The target is the small subunit of molybdopterin converting factor from Actinomycetes.

Target sequence: MQFHFSGLLLRFTGYERSVTVEADSLAEAMRSVRVRFPQLGPVLWDDEGRLRQVHRLIVNGEVVAADTDRPLRDGDEVEFLTAVAGG

Starting minibinder sequence: ESELKRELRRAYREARRRLARLKRESPGLASLVDSMVVVMDPIFNHLIRSPDLSQEDLEEFEQMIENFLN

The two are predicted to dock like this:
């Protein structure tokens, strides 16, 4: 599966816009990104490992709940959207 | 310190003031505003310490704040 990054998040991925991650679930994929890009940790997740509420998680173009795990396939695409006006 | 870093500090200070105002004006958004500050701080700290801070970085920082507020 692939993660896509944009905007200021690229300062934390070394300007890699897309990365391929081998993961069978969303939770596993997010852990792999956190390990690969440790400077993203404080930006994306709180001290309890939950996605900060200013971010949206997009799977295959659909907003998904960040607190619910789901299976992933090799063709799946995941993106973080930051500073979404969602209040 | 460079002119861009001075501008970034100014943008950060203004963003903090605008976020505080939003929190006062919309108490139902207080948790969301707090979460934005928590995200904004590590981004600011990374940029302000960067030896290669660019005009584009400053503009993206300001755009992130405008996207949240608008």
């Amino acid at each position: 599966m692939q993660f896509h990054f944009s905007g200021l998040l690229l300062r934390f991925t070394g300007y890699e816009r897309s990365v391929t991650v081998e993961a069978d679930s969303l939770a596993e994929a997010m852990r792999s990104v956190r390990v690969r890009f440790p400077q993203l940790g404080p930006v994306l997740w709180d001290d309890e490992g939950r996605l900060r509420q200013v971010h949206r998680l997009i799977v295959n173009g659909e907003v998904v709940a960040a607190d619910t795990d789901r299976p992933l396939r090799d063709g799946d695409e995941v993106e973080f959207l930051t500073a979404v006006a969602g209040g | 310190e460079s002119e861009l870093k001075r501008e970034l500090r100014r943008a950060y200070r203004e963003a903090r003031r605008r976020l505080a105002r939003l929190k006062r004006e919309s108490p139902g958004l207080a948790s969301l505003v707090d979460s934005m500050v928590v995200v904004m701080d590590p981004i600011f700290n990374h940029l302000i310490r960067s030896p290669d801070l660019s005009q584009e970085d400053l503009e993206e920082f300001e755009q992130m704040i405008e996207n949240f507020l608008n």

All structures and binding outcomes described here are computed predictions, and none comes from an experiment.

From what the model says, the binder edit S31E likely has no effect on binding. S31, on the binder's second helix, hydrogen-bonds to target Q53, whereas glutamate only grazes that residue, and binder S35 also stops packing against it. The hydrogen bond appears dispensable here. The starting design remains the best design so far.

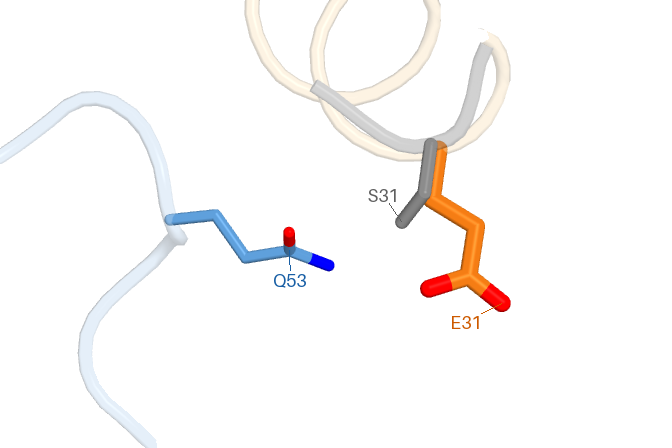
S31E beside target Q53, with the old side chain in gray, the new one in orange and the target in blue. The close-ups each come from a single predicted structure, whose polar contacts are dashed; the discussion ignores those that don't recur across predictions.

The S35Q/I43Q variant is predicted to be a worse binder than the best design so far. On the second helix, binder S35 hydrogen-bonds to the backbone of target Q53, and binder I43 rests against target F12 and V43. The variant has no reliable bound arrangement. Crowding at position 35 or a polar amide in a hydrophobic patch could each be responsible.

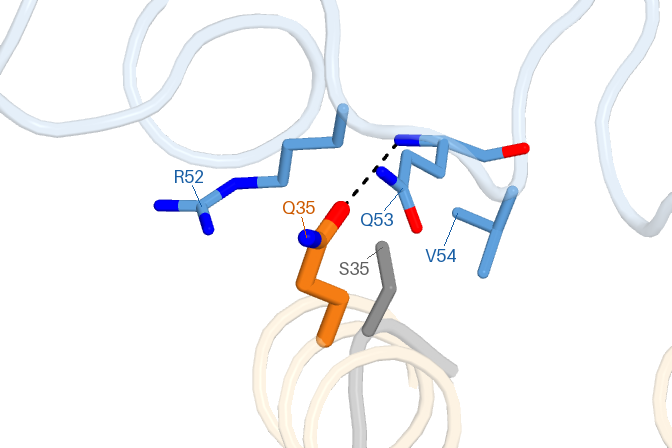
S35Q with target R52, Q53 and V54.

If the binder is edited by L47N, it is expected to bind the target just as strongly. L47, late in the second helix, lies against target R11. Asparagine keeps that contact and adds a hydrogen bond, but binder S50 loses its own bond to R11. Such gains and losses may cancel, and the edit is not kept.

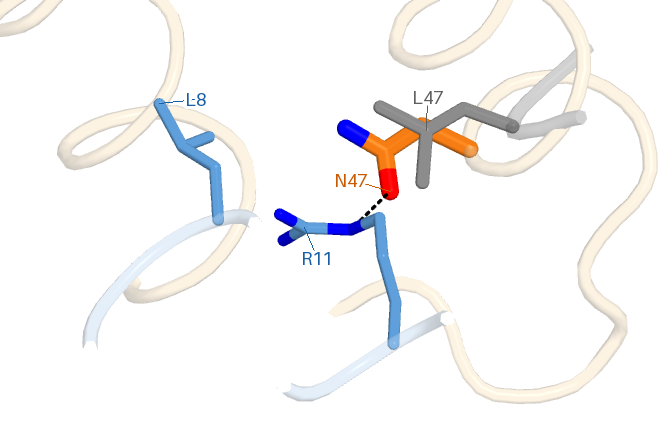
L47N with target L8 and R11.

The effect of S31R/N67F is to lower predicted affinity. It removes the serine that bonds to target Q53 and puts an aromatic ring on the third helix, where binder N67 only brushes target A83 and A85. The variant cannot be placed with confidence, so its contacts do not reveal which edit is at fault.

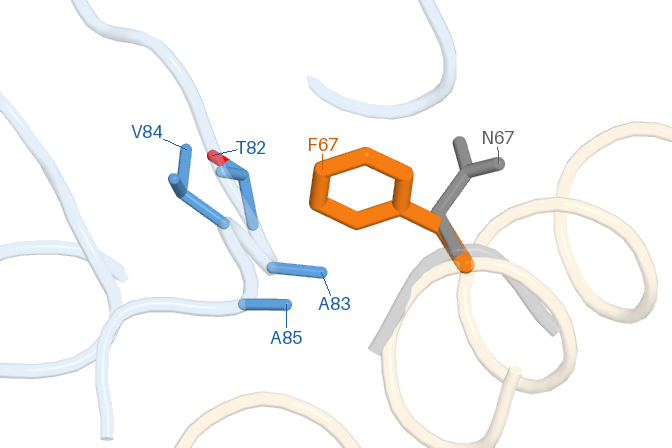
N67F, laid onto the earlier design's pose, with target T82, A83, V84 and A85.

According to the model, L32F/L47I likely diminishes binding. Both leucines belong to the binder's second helix, with L32 against target Q53 and L47 against target R11. No dependable complex emerges. The bulkier ring or the β-branched isoleucine may fit poorly, but the trial does not separate them.

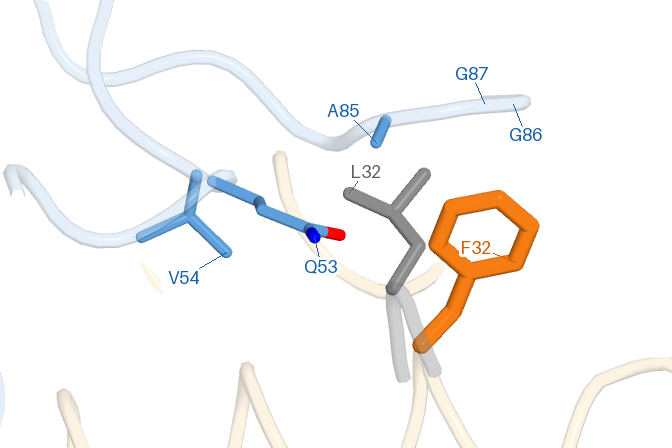
L32F with target Q53, V54 and A85 to G87.

Against this target, I43Y/F68L is modelled as a worse binder than the best design so far. Binder I43 sits against target F12 and V43, while binder F68, on the third helix, lightly meets target V54, A83 and A85. The variant's position is uncertain. Tyrosine may be too large for the first site, though losing the ring at the second could also matter.

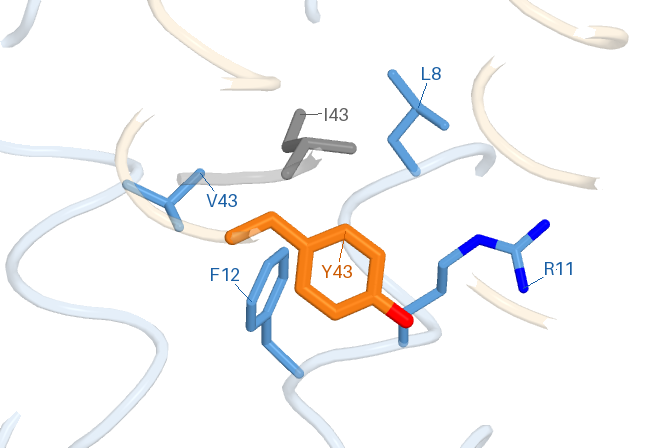
I43Y with target L8, R11, F12 and V43.

Edited by L29Q/L47F, the binder is predicted to hold the target just as strongly. Position 29, on the second helix, makes no lasting contact as either residue. F47 keeps the contact with target R11 and reaches target L8. Binder L32 and F68 gain packing on target A85, while binder M36 leaves target V54. The ring is evidently tolerated, but neither edit is carried forward.

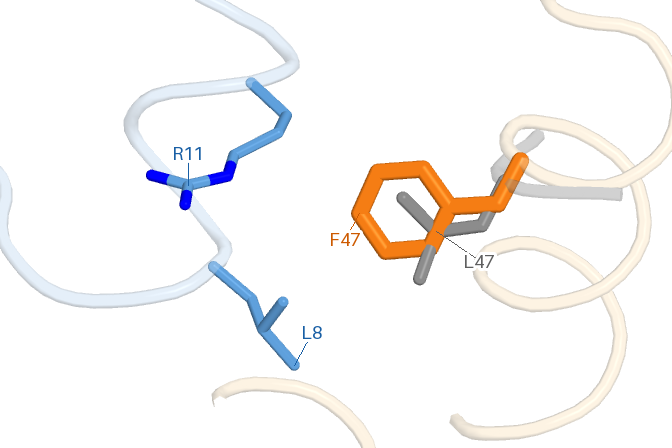
L47F with target L8 and R11.

What D57S/F68I does to the binder is lower its computed affinity. D57, on the binder's third helix, packs against target R11 and forms a salt bridge with it, which uncharged serine cannot do. That loss is a plausible cause, but the F68 ring is removed at the same time, and the variant yields no trustworthy structure to distinguish the two.

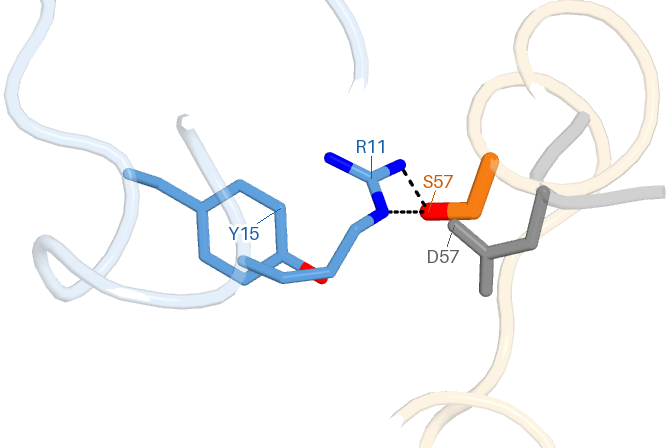
D57S with target R11 and Y15.

The model suggests that S35H/S50T likely weakens binding. Both binder serines make hydrogen bonds, S35 to the backbone of target Q53 and S50, from the loop after the second helix, to target R11. No clear binding mode is found. Threonine retains a hydroxyl, whereas histidine brings a ring close to the target backbone, so S35H is the likelier cause, although it is not tested alone.

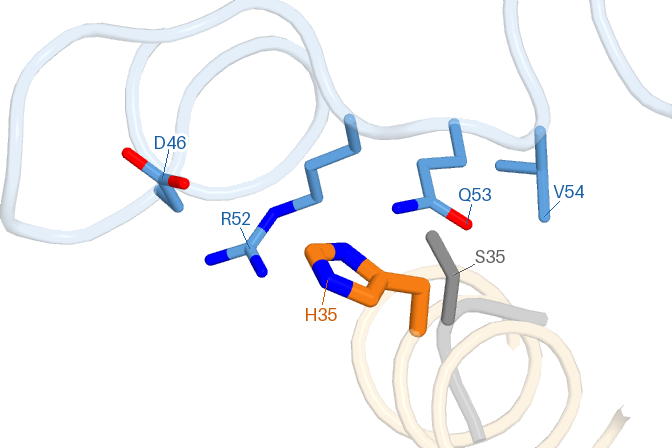
S35H with target D46, R52, Q53 and V54.

The L29H/M36G variant is a worse predicted binder than the best design so far. Binder L29 has no stable partner on the target, but M36, on the same helix, covers target V54 and A83. Glycine removes that hydrophobic side chain and tends to destabilize helices, which may explain why the variant finds no convincing placement. A contribution from L29H cannot be excluded.

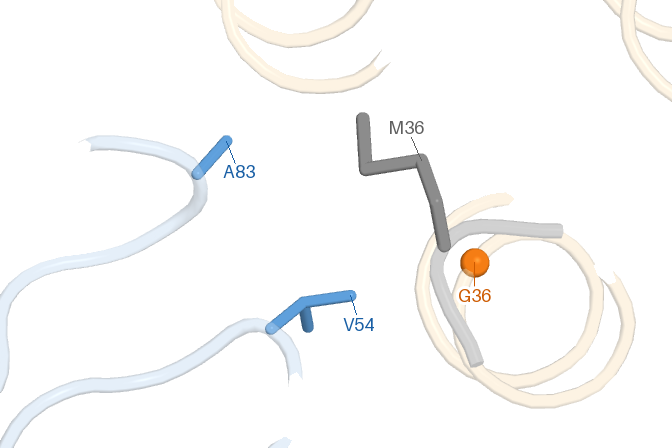
M36G with target V54 and A83.

With the edit L47E, the binder is expected to bind just as strongly. Glutamate still lies along target R11 and adds a salt bridge to it, as does binder E60. Meanwhile, binder S35 loses its hold on target Q53, and binder V39 trades target R52 for V43. The added charge pairing seems to be offset elsewhere, and the edit is set aside.

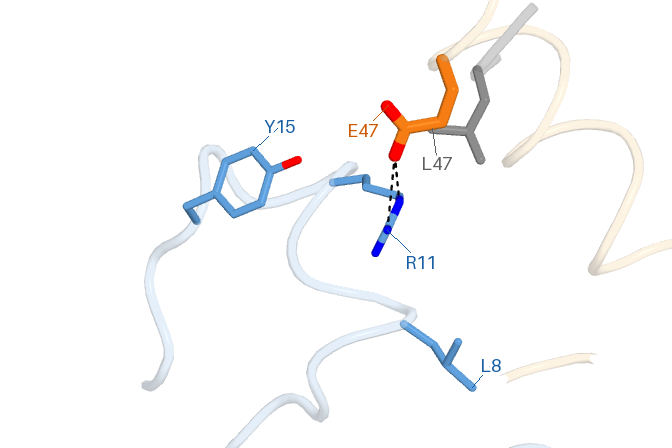
L47E with target L8, R11 and Y15.

The edit E60S leaves predicted affinity essentially unchanged. On the binder's third helix, serine packs against target L8 as glutamate does, and binder H46 gains a contact with target R11. Neither length nor charge seems necessary at position 60. The starting design still stands.

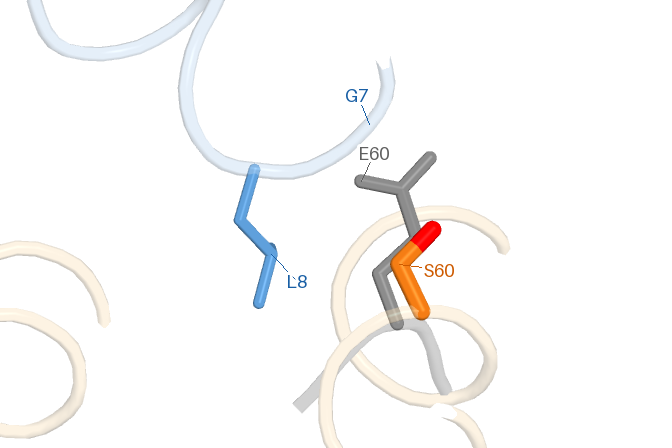
E60S with target G7 and L8.

From what the model says, M36V/E60Y likely diminishes binding. The original binder residues meet hydrophobic partners, M36 at target V54 and A83 and E60 at target L8, and the variant has no well-defined interface. Valine may lack the reach of methionine, or tyrosine may crowd the surface around target L8.

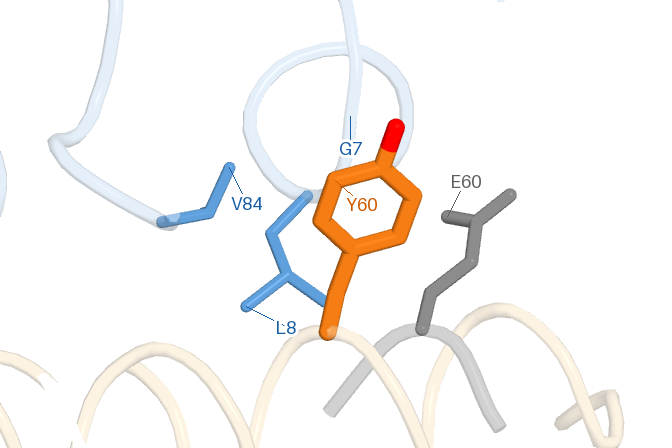
E60Y with target G7, L8 and V84.

The S31E/E60D variant is predicted to be about as good a binder as the best design so far. Glutamate at position 31 again gives up the hydrogen bond to target Q53, while aspartate at 60 maintains contact with target L8. This agrees with the tolerance seen in the single edits at both positions, and neither change is retained.

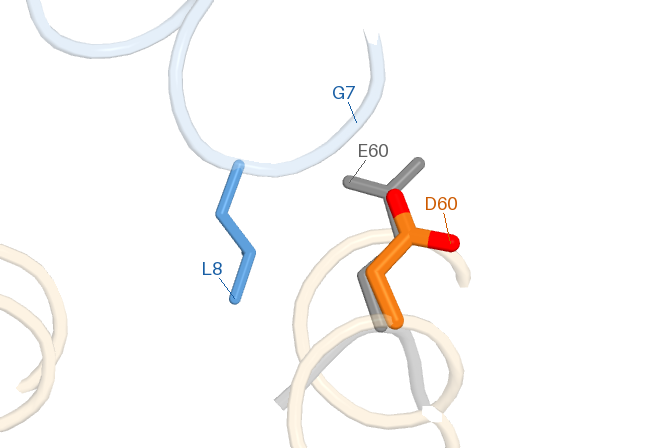
E60D with target G7 and L8.

If the binder is edited by S35R, it is expected to bind less strongly. The small serine packs against target Q53 and bonds to its backbone, whereas the arginine variant cannot be reliably positioned. Here the loss belongs to a single edit. Arginine is probably too bulky for so close an approach, and its charge may also be repelled by nearby target R52.

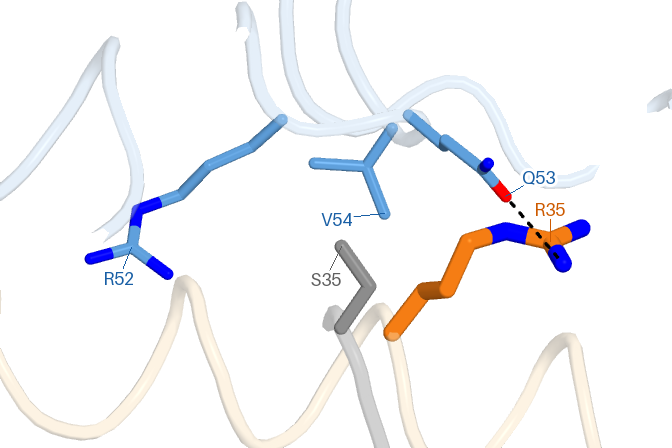
S35R with target R52, Q53 and V54.

The effect of P42Y is to raise predicted affinity greatly. Proline, within the binder's second helix, touches only target V43. Tyrosine spreads across target F12, P42 and V43 and hydrogen-bonds to the backbone of target Q39. Binder I43 also gains target L8, although binder V38 and V39 leave target R52 and binder S35 packs less on target Q53. The ring probably fills a hydrophobic patch that proline leaves uncovered, with its hydroxyl anchored at the edge. Removing a proline may also make the helix more regular. This variant becomes the best design so far.

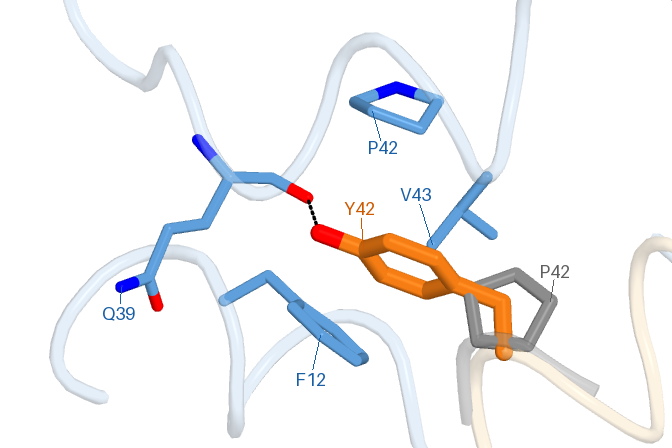
P42Y with target F12, Q39, P42 and V43.

On this new background, the model indicates that S31N/L47E likely diminishes binding. Asparagine scarcely reaches target Q53, while E47 again forms a salt bridge with target R11. Binder Y42, however, loses both its contact with target F12 and its bond to target Q39. Since L47E alone is neutral in the starting design, the cost may come from S31N or from a disturbance of the new tyrosine. Both edits are dropped.

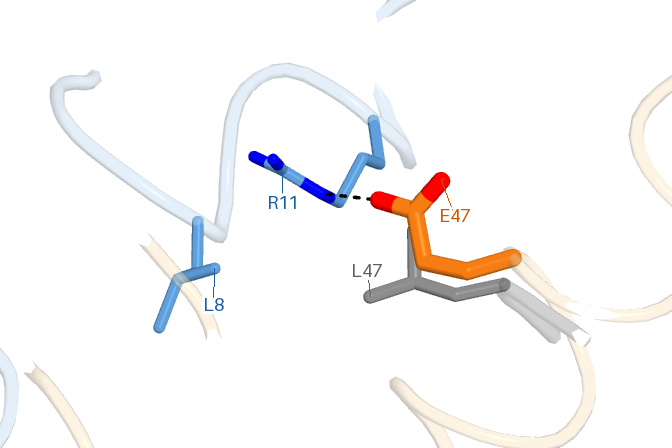
L47E with target L8 and R11.

The H46F/S50A variant is predicted to be a far better binder than the best design so far. Binder H46, one helical turn from Y42, contacts only target F12, whereas phenylalanine lies against target R11, F12 and Q39. Alanine in the loop gives up the serine's hydrogen bond to R11. Farther away, binder S35 gains packing on target Q53 and V54, and binder F68 forms a backbone hydrogen bond with target A85. Binder Y42 no longer packs on target F12, nor binder M36 on target A83. The more hydrophobic ring plausibly drives the gain, but neither edit is tested alone. Both are carried forward with P42Y.

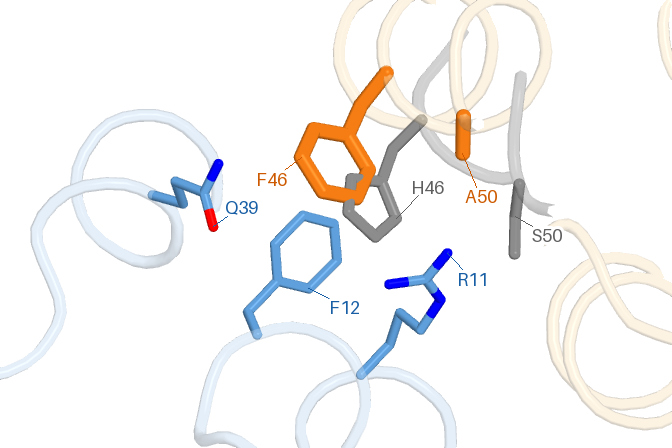
H46F/S50A with target R11, F12 and Q39.

Edited by L22Y/S35M, the binder is expected to bind less strongly. Position 22, on the first helix, only skims target A85 as either residue. Methionine packs along target R52, Q53 and V54 but forfeits the serine's hydrogen bonds to the target backbone. Binder F68 also leaves target V54 and shifts its backbone bond from target A85 to A83. The added packing may not repay the lost polar contacts, though L22Y could contribute, and the variant is not adopted.

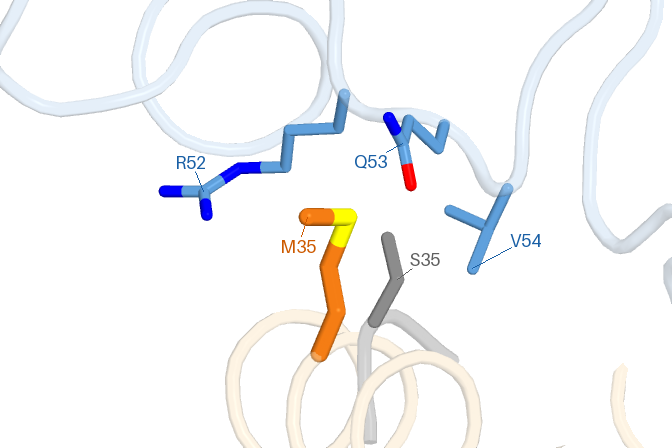
S35M with target R52, Q53 and V54.

The best design overall is P42Y/H46F/S50A, which has a confidently modelled interface and is predicted to bind far better than the starting design.

Final sequence: ESELKRELRRAYREARRRLARLKRESPGLASLVDSMVVVMDYIFNFLIRAPDLSQEDLEEFEQMIENFLN

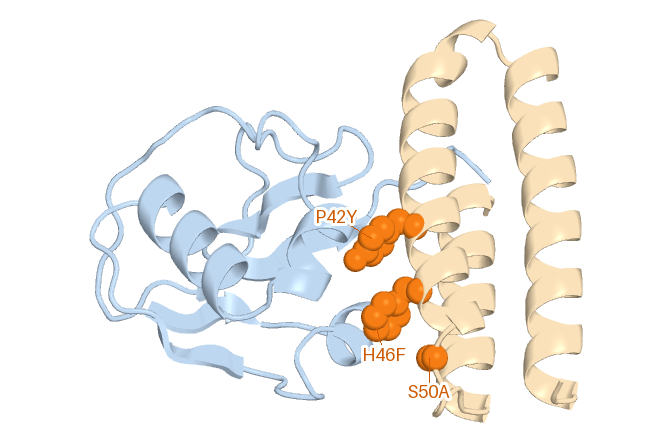
The whole final complex, with the target in pale blue, the binder in pale orange and the side chains that differ from the start as orange spheres.

The predictions favor a binder that covers the target's hydrophobic patch of L8, F12, P42 and V43 with residues from its second helix. Both large gains involve aromatic side chains here: tyrosine at binder position 42, which also bonds to the backbone of target Q39, and phenylalanine at 46, introduced together with alanine at 50. Between them, position 43 is best left as isoleucine, since variants that include glutamine or tyrosine there fare worse.

At target Q53 and V54, the predictions favor a small hydrogen-bonding serine at binder position 35, flanked by hydrophobic L32 and M36. Target R11 is held by the acidic binder residues D52 and D57, with L47 alongside. Binder M64 covers target L8, F68 rests on target V54 and A85, and the binder's final residues pair their backbone with the target's tail. Positions 31, 47 and 60 accept some substitutions in the starting design, but extra polar bonds to target R11 bring no predicted gain.

The clearest change to avoid is a larger side chain at binder position 35, as every variant carrying one is predicted to bind less well. Shortening M36, removing the charge of D57 and replacing the ring of F68 also appear unfavorable, although that evidence comes only from paired edits.